# Side-chain swaps in a minibinder against a Bacteroidales winged helix-turn-helix domain

The binder covered a surface of helices, strands and loops on a winged helix-turn-helix domain from Bacteroidales, a mostly nonpolar and aromatic face with some polar groups. All structures and changes in binding described here were predicted by computation, and none was measured.

Target sequence: MDENIIQQWIDKLYTALKRETGMSIQDLKVECGLSDKEIYLIIGWLIHDHKIIYDMTTDRIKIECEEMNLTCYNTYSMT

Starting binder, 81 residues: PPLTKREKKEVLEELEKLLNEFREVLEGYFSKEKAERIIRETRIQVRENIEIMSRQGISKKEIIRRLHTLFNALVGMVLTQ

Co-folded model of the target and the binder:
Amino acid sequence: MDENIIQQWIDKLYTALKRETGMSIQDLKVECGLSDKEIYLIIGWLIHDHKIIYDMTTDRIKIECEEMNLTCYNTYSMT
Amino acid sequence: PPLTKREKKEVLEELEKLLNEFREVLEGYFSKEKAERIIRETRIQVRENIEIMSRQGISKKEIIRRLHTLFNALVGMVLTQ
């Protein structure tokens, strides 16, 4: 997959998240103009990279850098 | 209102189905031992979140939808390895 295309998707997602205190995945998908597969791959990448979290209790994707939450899904980090 | 006992049982049954599907994905990338550790820790965290959502009055149907959302994201995270 082209790194420039992936970075453009990441930039779109971050731009959308900066305007809100968190967004549902469906709202992000519409705002960024991405398919289901695309949005889940980018979200998965950013969760793995500790940039965002999915907060199940509010049904929102949130930027982790803006609010530090180091415990969310740490179980998936194996180094 | 909080989930009834029957509703909680149904939610937990759906969680186990999703955990089993997720385990198969994990075993494509990790050892069986690591996959099982991830599954065990995921179950604990999600069960805690289910209790929180139940106390908030979130319906069984909505909790199940959020379970599917969560596991779609977790699968996406593993697939981008």

At the outset, the binder's third helix ran from the target's Met56, Thr57 and Asp59, past Tyr54 and Tyr40, to Leu41, Trp45 and His48. Its second helix also reached Met56 and Thr57. Each step applied one or more swaps to the best design so far and was judged against it.

## P2M/T80F

The first step, P2M/T80F, improved predicted binding and was carried forward. Near the end of the third helix, Thr80 had rested on the target's Leu41 and Trp45. Phenylalanine kept these partners, added Gly44 and His48, and hydrogen-bonded to His48 through its backbone. The broad ring may have covered this patch more fully, but its effect was not separated from that of Met2, although position 2 had no lasting target contact in either form.

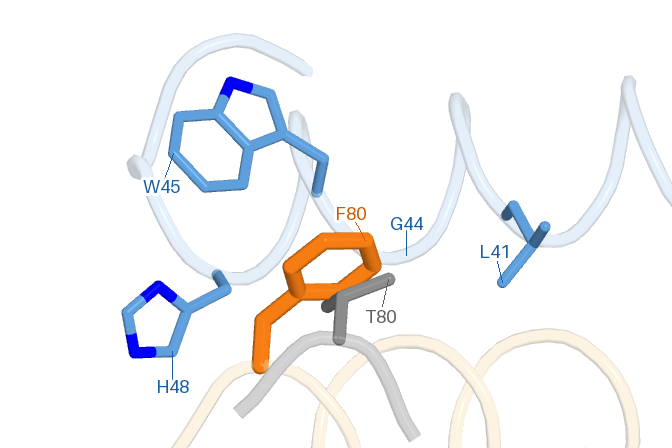
T80F beside target Leu41, Gly44, Trp45 and His48, with the old side chain gray, the new one orange and target residues blue. Each close-up shows one of several predicted models, with close polar atoms joined by dashes; some don't hold up in repeat predictions, and the text doesn't count them.

## L70V/A73I/F80T

L70V/A73I/F80T was superior by the score, and all three swaps were kept. In the third helix, Ala73 had only grazed the target, whereas isoleucine packed against its Ile25, Tyr40, Ile43 and Tyr54, plausibly filling a hydrophobic hollow. Val70 retained target Tyr54 and added Met56. The restored Thr80 gave up Gly44 and His48, so the combination advanced without the phenylalanine, though no swap could be credited alone.

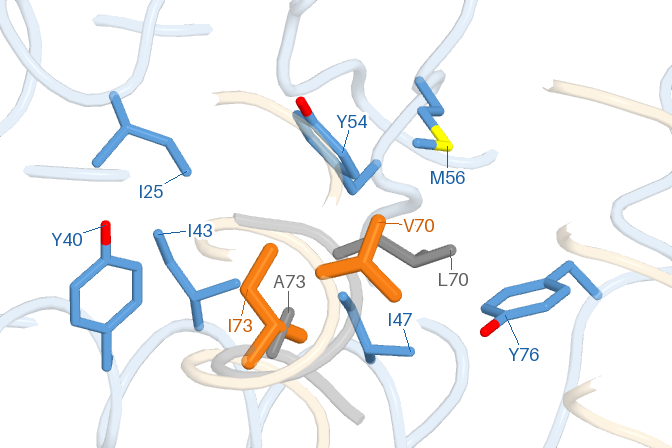
A73I and L70V among target Ile25, Tyr40, Ile43, Ile47, Tyr54, Met56 and Tyr76.

## R66N/L79R

With R66N/L79R, predicted binding was greatly reduced. Arg66, in the third helix, had hydrogen-bonded to the backbone of target Met56 and Thr57 while packing on Met56 and Asp59. The shorter, neutral asparagine kept only the Met56 interactions. Arg79 also lost the contact that leucine had made with target Leu41, so both ends of the interface may have suffered.

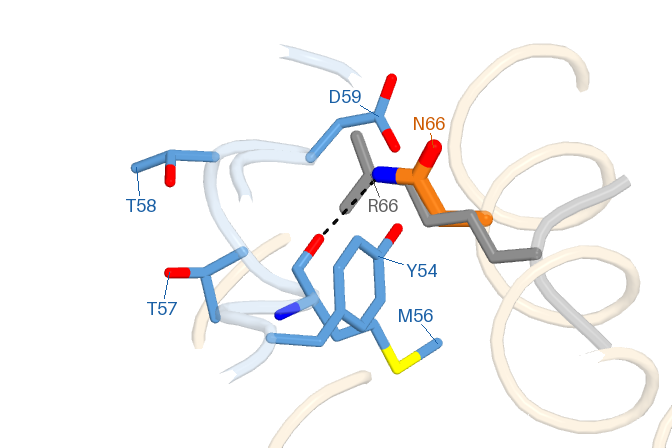
R66N near target Tyr54, Met56, Thr57, Thr58 and Asp59.

## L26M/R66Q

L26M/R66Q proved inferior by the score. Gln66 still lay against target Met56 and Asp59 but lacked arginine's backbone hydrogen bonds and positive charge, a likely cost. In the first helix, Met26 lost leucine's faint contact with target Met78. New hydrogen bonds from binder Lys34 and Arg37 to the target's C-terminal backbone evidently did not compensate.

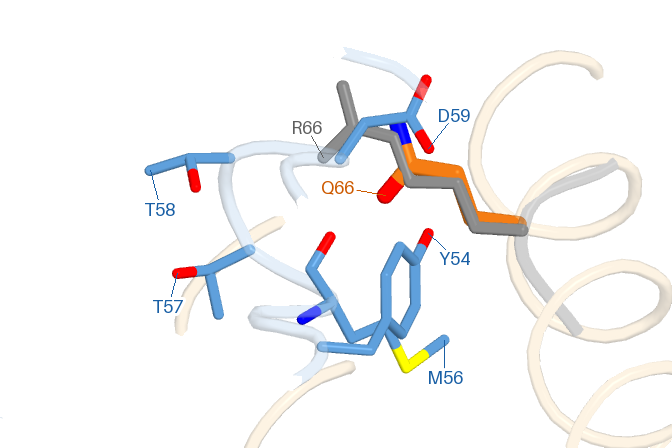
R66Q with target Tyr54, Met56, Thr57, Thr58 and Asp59.

## T80L

On its own, T80L reduced predicted binding. Leucine kept target Trp45 but exchanged Leu41 for Gly44. Binder Leu79 also lost target Leu41, and binder Ile73 shifted from Ile25 to Ile47. Since the larger phenylalanine had been accommodated earlier, size alone seemed an unlikely cause; leucine's shape may have unsettled the packing around Leu41.

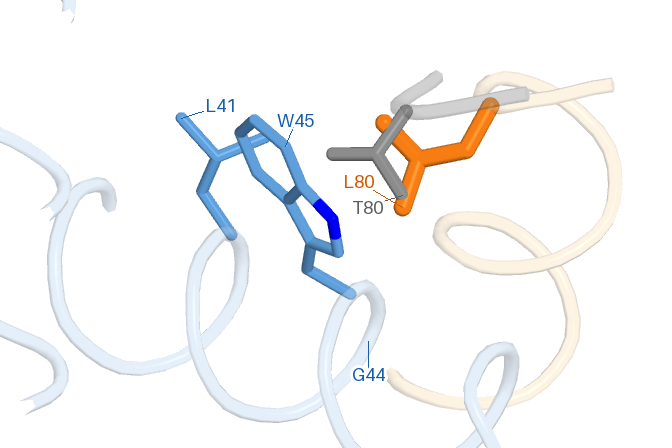
T80L beside target Leu41, Gly44 and Trp45.

## I38L/Q56N/I73V

Predicted binding was essentially unchanged by I38L/Q56N/I73V, and the swaps were not kept. Val73 held target Tyr40, Ile43 and Tyr54 but no longer reached Ile25. In the second helix, Leu38 packed on target Thr75 and Tyr76 where isoleucine had skimmed Met78, and Asn56 lost a marginal contact with target Thr57. Gains and losses may have cancelled, or each may have mattered little.

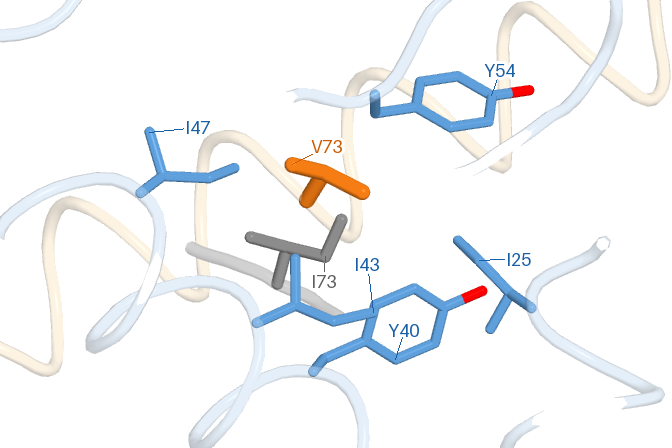
I73V among target Ile25, Tyr40, Ile43, Ile47 and Tyr54.

## V70A/M77H

The V70A/M77H design was inferior by the score. Binder Met77 had stretched across target Gly44, Ile47, His48 and Met78, while the stiffer, more polar histidine met only Ile47 and His48. Ala70 kept valine's partners, target Tyr54 and Met56, with less surface to offer them. Thinner nonpolar packing at either third-helix position could explain the decline.

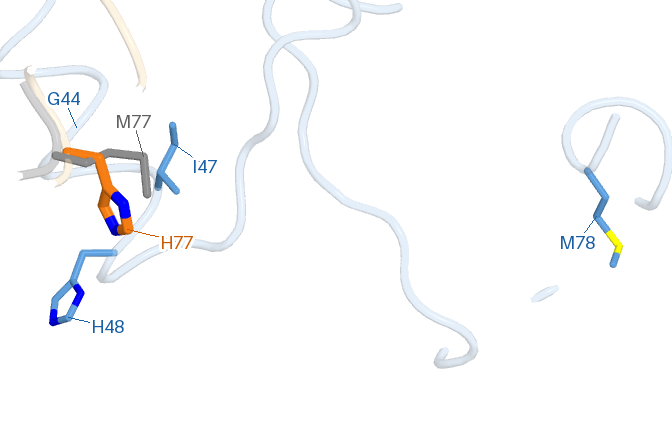
M77H near target Gly44, Ile47, His48 and Met78.

## R66K/T69S

R66K/T69S sharply reduced predicted binding. Lysine preserved the charge at position 66, yet only packed on target Met56, losing Asp59 and the backbone hydrogen bonds. This suggested that arginine's guanidinium group, which can donate several hydrogen bonds at once, offered more than charge. Ser69 may have shared the blame: lacking threonine's methyl group, it merely brushed target Tyr54, on which threonine had packed.

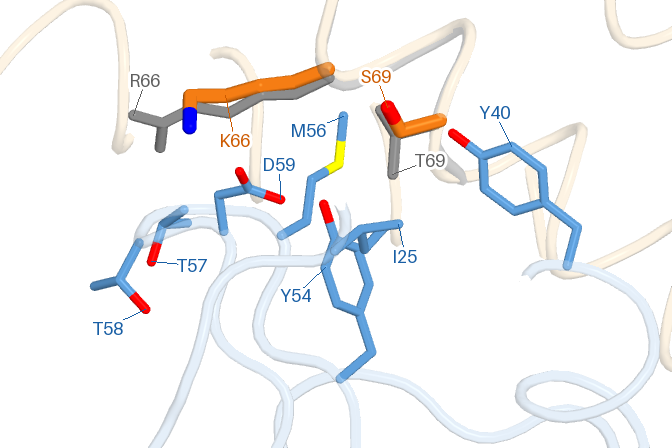
R66K and T69S with target Ile25, Tyr40, Tyr54, Met56, Thr57, Thr58 and Asp59.

## P1N/E27R/V70L

After P1N/E27R/V70L, predicted binding was reduced. Loop positions 1 and 27 made no stable target contact before or after. Leu70 stayed on target Tyr54 but traded Met56 for Tyr76, and binder Leu79 lost Leu41. Valine's compact shape may have seated the helix better, although indirect effects of the loop swaps could not be excluded.

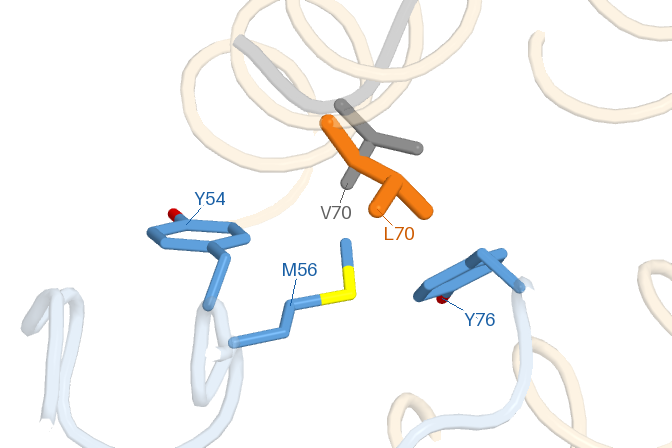
V70L beside target Tyr54, Met56 and Tyr76.

## V46I/M53N/T69M

V46I/M53N/T69M was far inferior by the score, and its placement on the target could not be predicted reliably. Previously, Val46 and Met53 of the second helix had packed on target Met56, Met53 also on Thr57, and Thr69 on Tyr54. Crowding at 46 or 69, or lost nonpolar surface at 53, were possible causes, but there were no dependable new contacts to tell them apart.

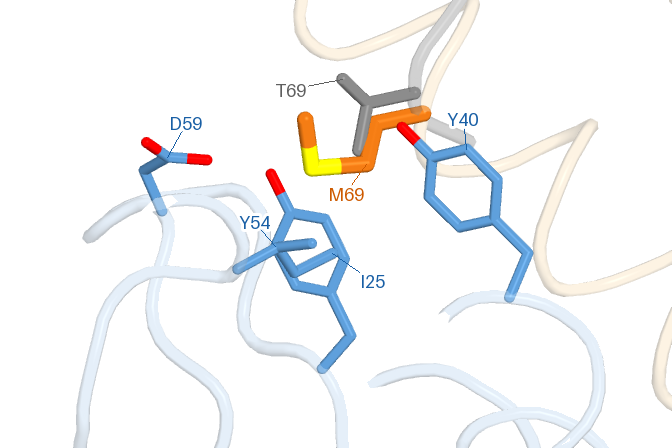
T69M near target Ile25, Tyr40, Tyr54 and Asp59.

## K34R/R66H/L74M

Predicted binding was much reduced by K34R/R66H/L74M. His66 kept its packing on target Met56 and Asp59 and the hydrogen bond to the Met56 backbone, but lost the bond to Thr57. Arg34 lost lysine's slight contact with target Thr79, while Met74 packed on Met78 where leucine had grazed Tyr76. Histidine's shorter reach and largely neutral ring may have mattered, though the contacts hardly explained so large a drop.

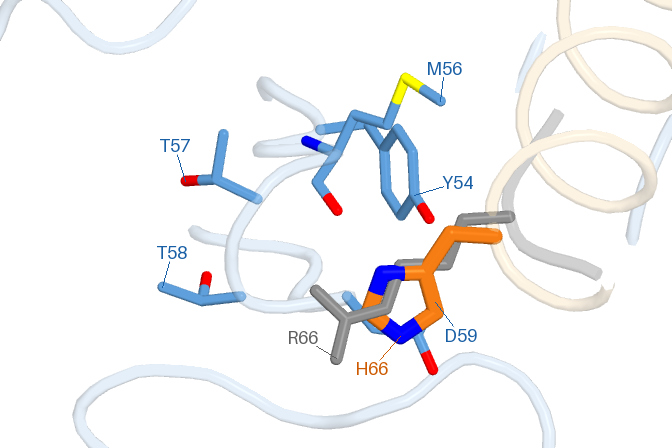
R66H with target Tyr54, Met56, Thr57, Thr58 and Asp59.

## L26A

The single swap L26A improved predicted binding and gave the new best design so far. Leu26, in the first helix, had scarcely reached target Met78, and alanine made no steady contact. Elsewhere, binder Lys34 gained a hydrogen bond to target His48, binder Ile73 moved from Ile25 to Ile47, and binder Met77 lost Ile47 and Met78. The benefit was presumably indirect, perhaps from the helices settling differently around a smaller side chain.

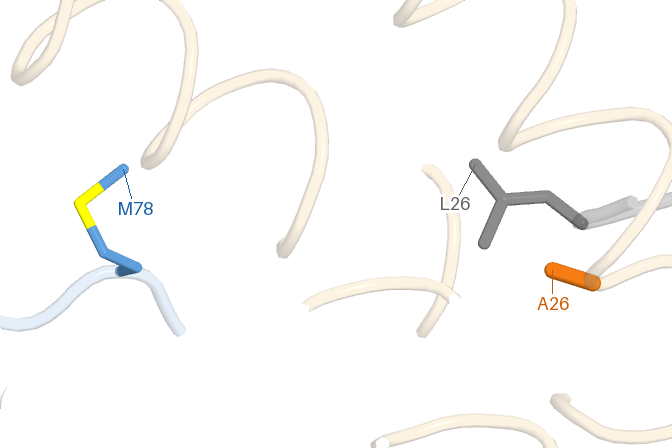
L26A near target Met78.

## I73F/G76M/L79M

I73F/G76M/L79M left the design markedly inferior by the score. Phe73 kept isoleucine's partners and added target Ile25, and Met76 packed on target Leu41, which glycine had only skirted. However, Met79 lost Leu41, and binder Lys34, Asn72 and Met77 lost their contacts with target His48, Tyr40 and Gly44, respectively. The added bulk at 73 and 76 may have propped the third helix away from the surface.

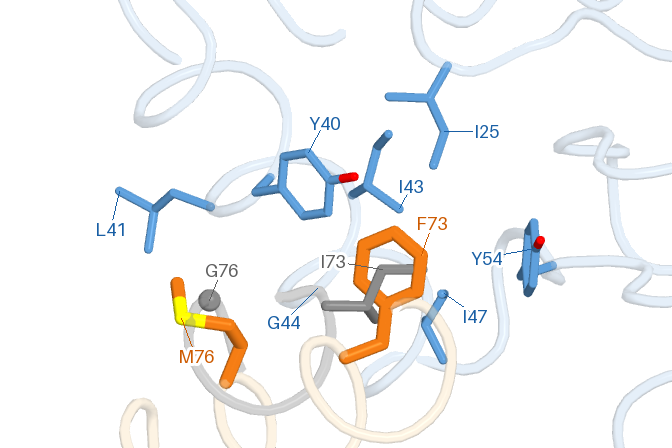
I73F and G76M among target Ile25, Tyr40, Leu41, Ile43, Gly44, Ile47 and Tyr54.

## M53W

M53W left predicted binding about unchanged and was not adopted. Tryptophan still packed on target Met56 and replaced methionine's packing on Thr57 with a hydrogen bond to that residue's backbone. Binder Phe30, Ile38 and Gln45 gained contacts, but Asn49 and Ile52 lost target Thr57, and Lys34 lost its bond to His48. The large ring appeared to redistribute contacts without net benefit.

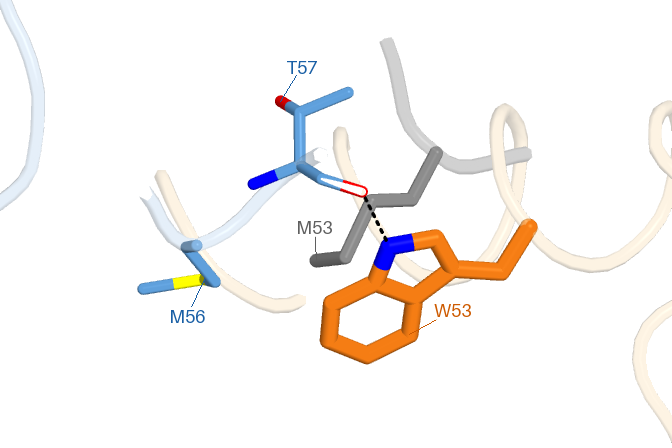
M53W beside target Met56 and Thr57.

## Q56E/L79F

Q56E/L79F was roughly level by the score and was also set aside. Binder position 56 only brushed target Thr57, whether neutral or acidic. Phe79 touched target Leu41 more lightly than leucine had. Both positions seemed peripheral enough to tolerate these swaps.

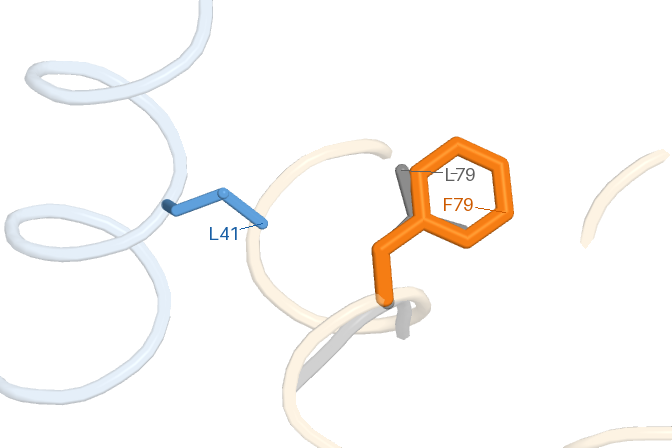
L79F next to target Leu41.

## N49V/R65Q/R66L

N49V/R65Q/R66L severely reduced predicted binding and yielded no trustworthy bound arrangement. Binder Asn49 had packed on target Met56 and Thr57, Arg65 had formed a salt bridge with Asp59, and Arg66 had bonded to the loop backbone. Glutamine cannot form a salt bridge, and leucine's side chain cannot donate hydrogen bonds. Losing both arginines probably removed a polar anchor, though Val49 may have contributed.

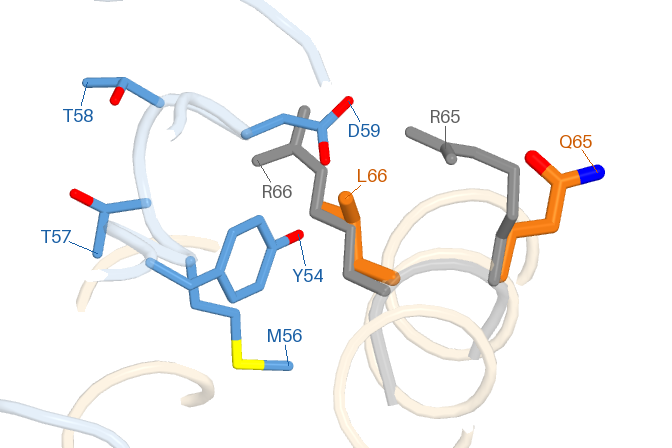
R66L and R65Q, laid onto the earlier design's pose, with target Tyr54, Met56, Thr57, Thr58 and Asp59.

## The resulting design

The best design overall came from the L26A step and differed from the start by P2M/L26A/L70V/A73I. Its predicted binding was greatly improved over the starting binder, and its interface was modelled with confidence.

Final binder: PMLTKREKKEVLEELEKLLNEFREVAEGYFSKEKAERIIRETRIQVRENIEIMSRQGISKKEIIRRLHTVFNILVGMVLTQ

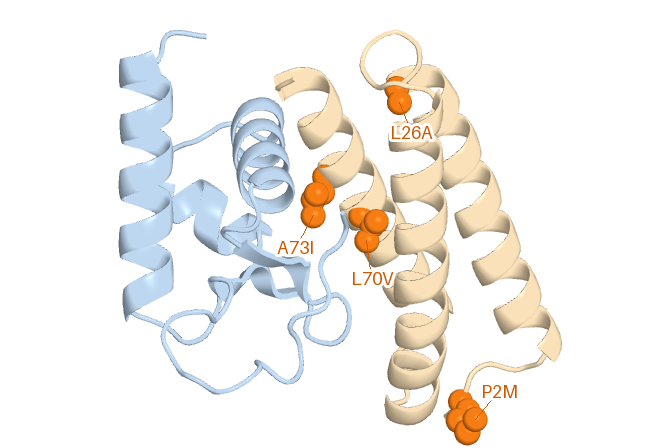
The final complex, with the target pale blue, the binder pale orange and side chains that differ from the start as orange spheres.

## What the target wants from a binder

The predictions favored a third helix with a polar anchor followed by closely fitted nonpolar side chains. Binder Arg65 paired with target Asp59, and Arg66 hydrogen-bonded to the backbone of Met56 and Thr57. Every design lacking Arg66 scored lower, although each carried other swaps too.

Further along the binder, the favored residues were threonine at 69 and valine at 70 against target Tyr54, a branched aliphatic side chain at 73 among Tyr40, Ile43, Ile47 and Tyr54, and methionine at 77 over Gly44 and His48. Leu79 and Thr80 covered target Leu41, with Thr80 also on Trp45. From the second helix, Val46, Asn49, Ile52 and Met53 surrounded target Met56 and Thr57, and Lys34 bonded to His48. In the first helix, alanine was preferred to leucine at 26.

The changes to avoid were replacing Arg66, placing leucine at 80 and, on the evidence of combined swaps only, adding bulk at 73 and 76 or putting polar side chains at 53, 77 or 79. Fit along the whole helix appeared to matter more to predicted binding than extra contacts at any one position.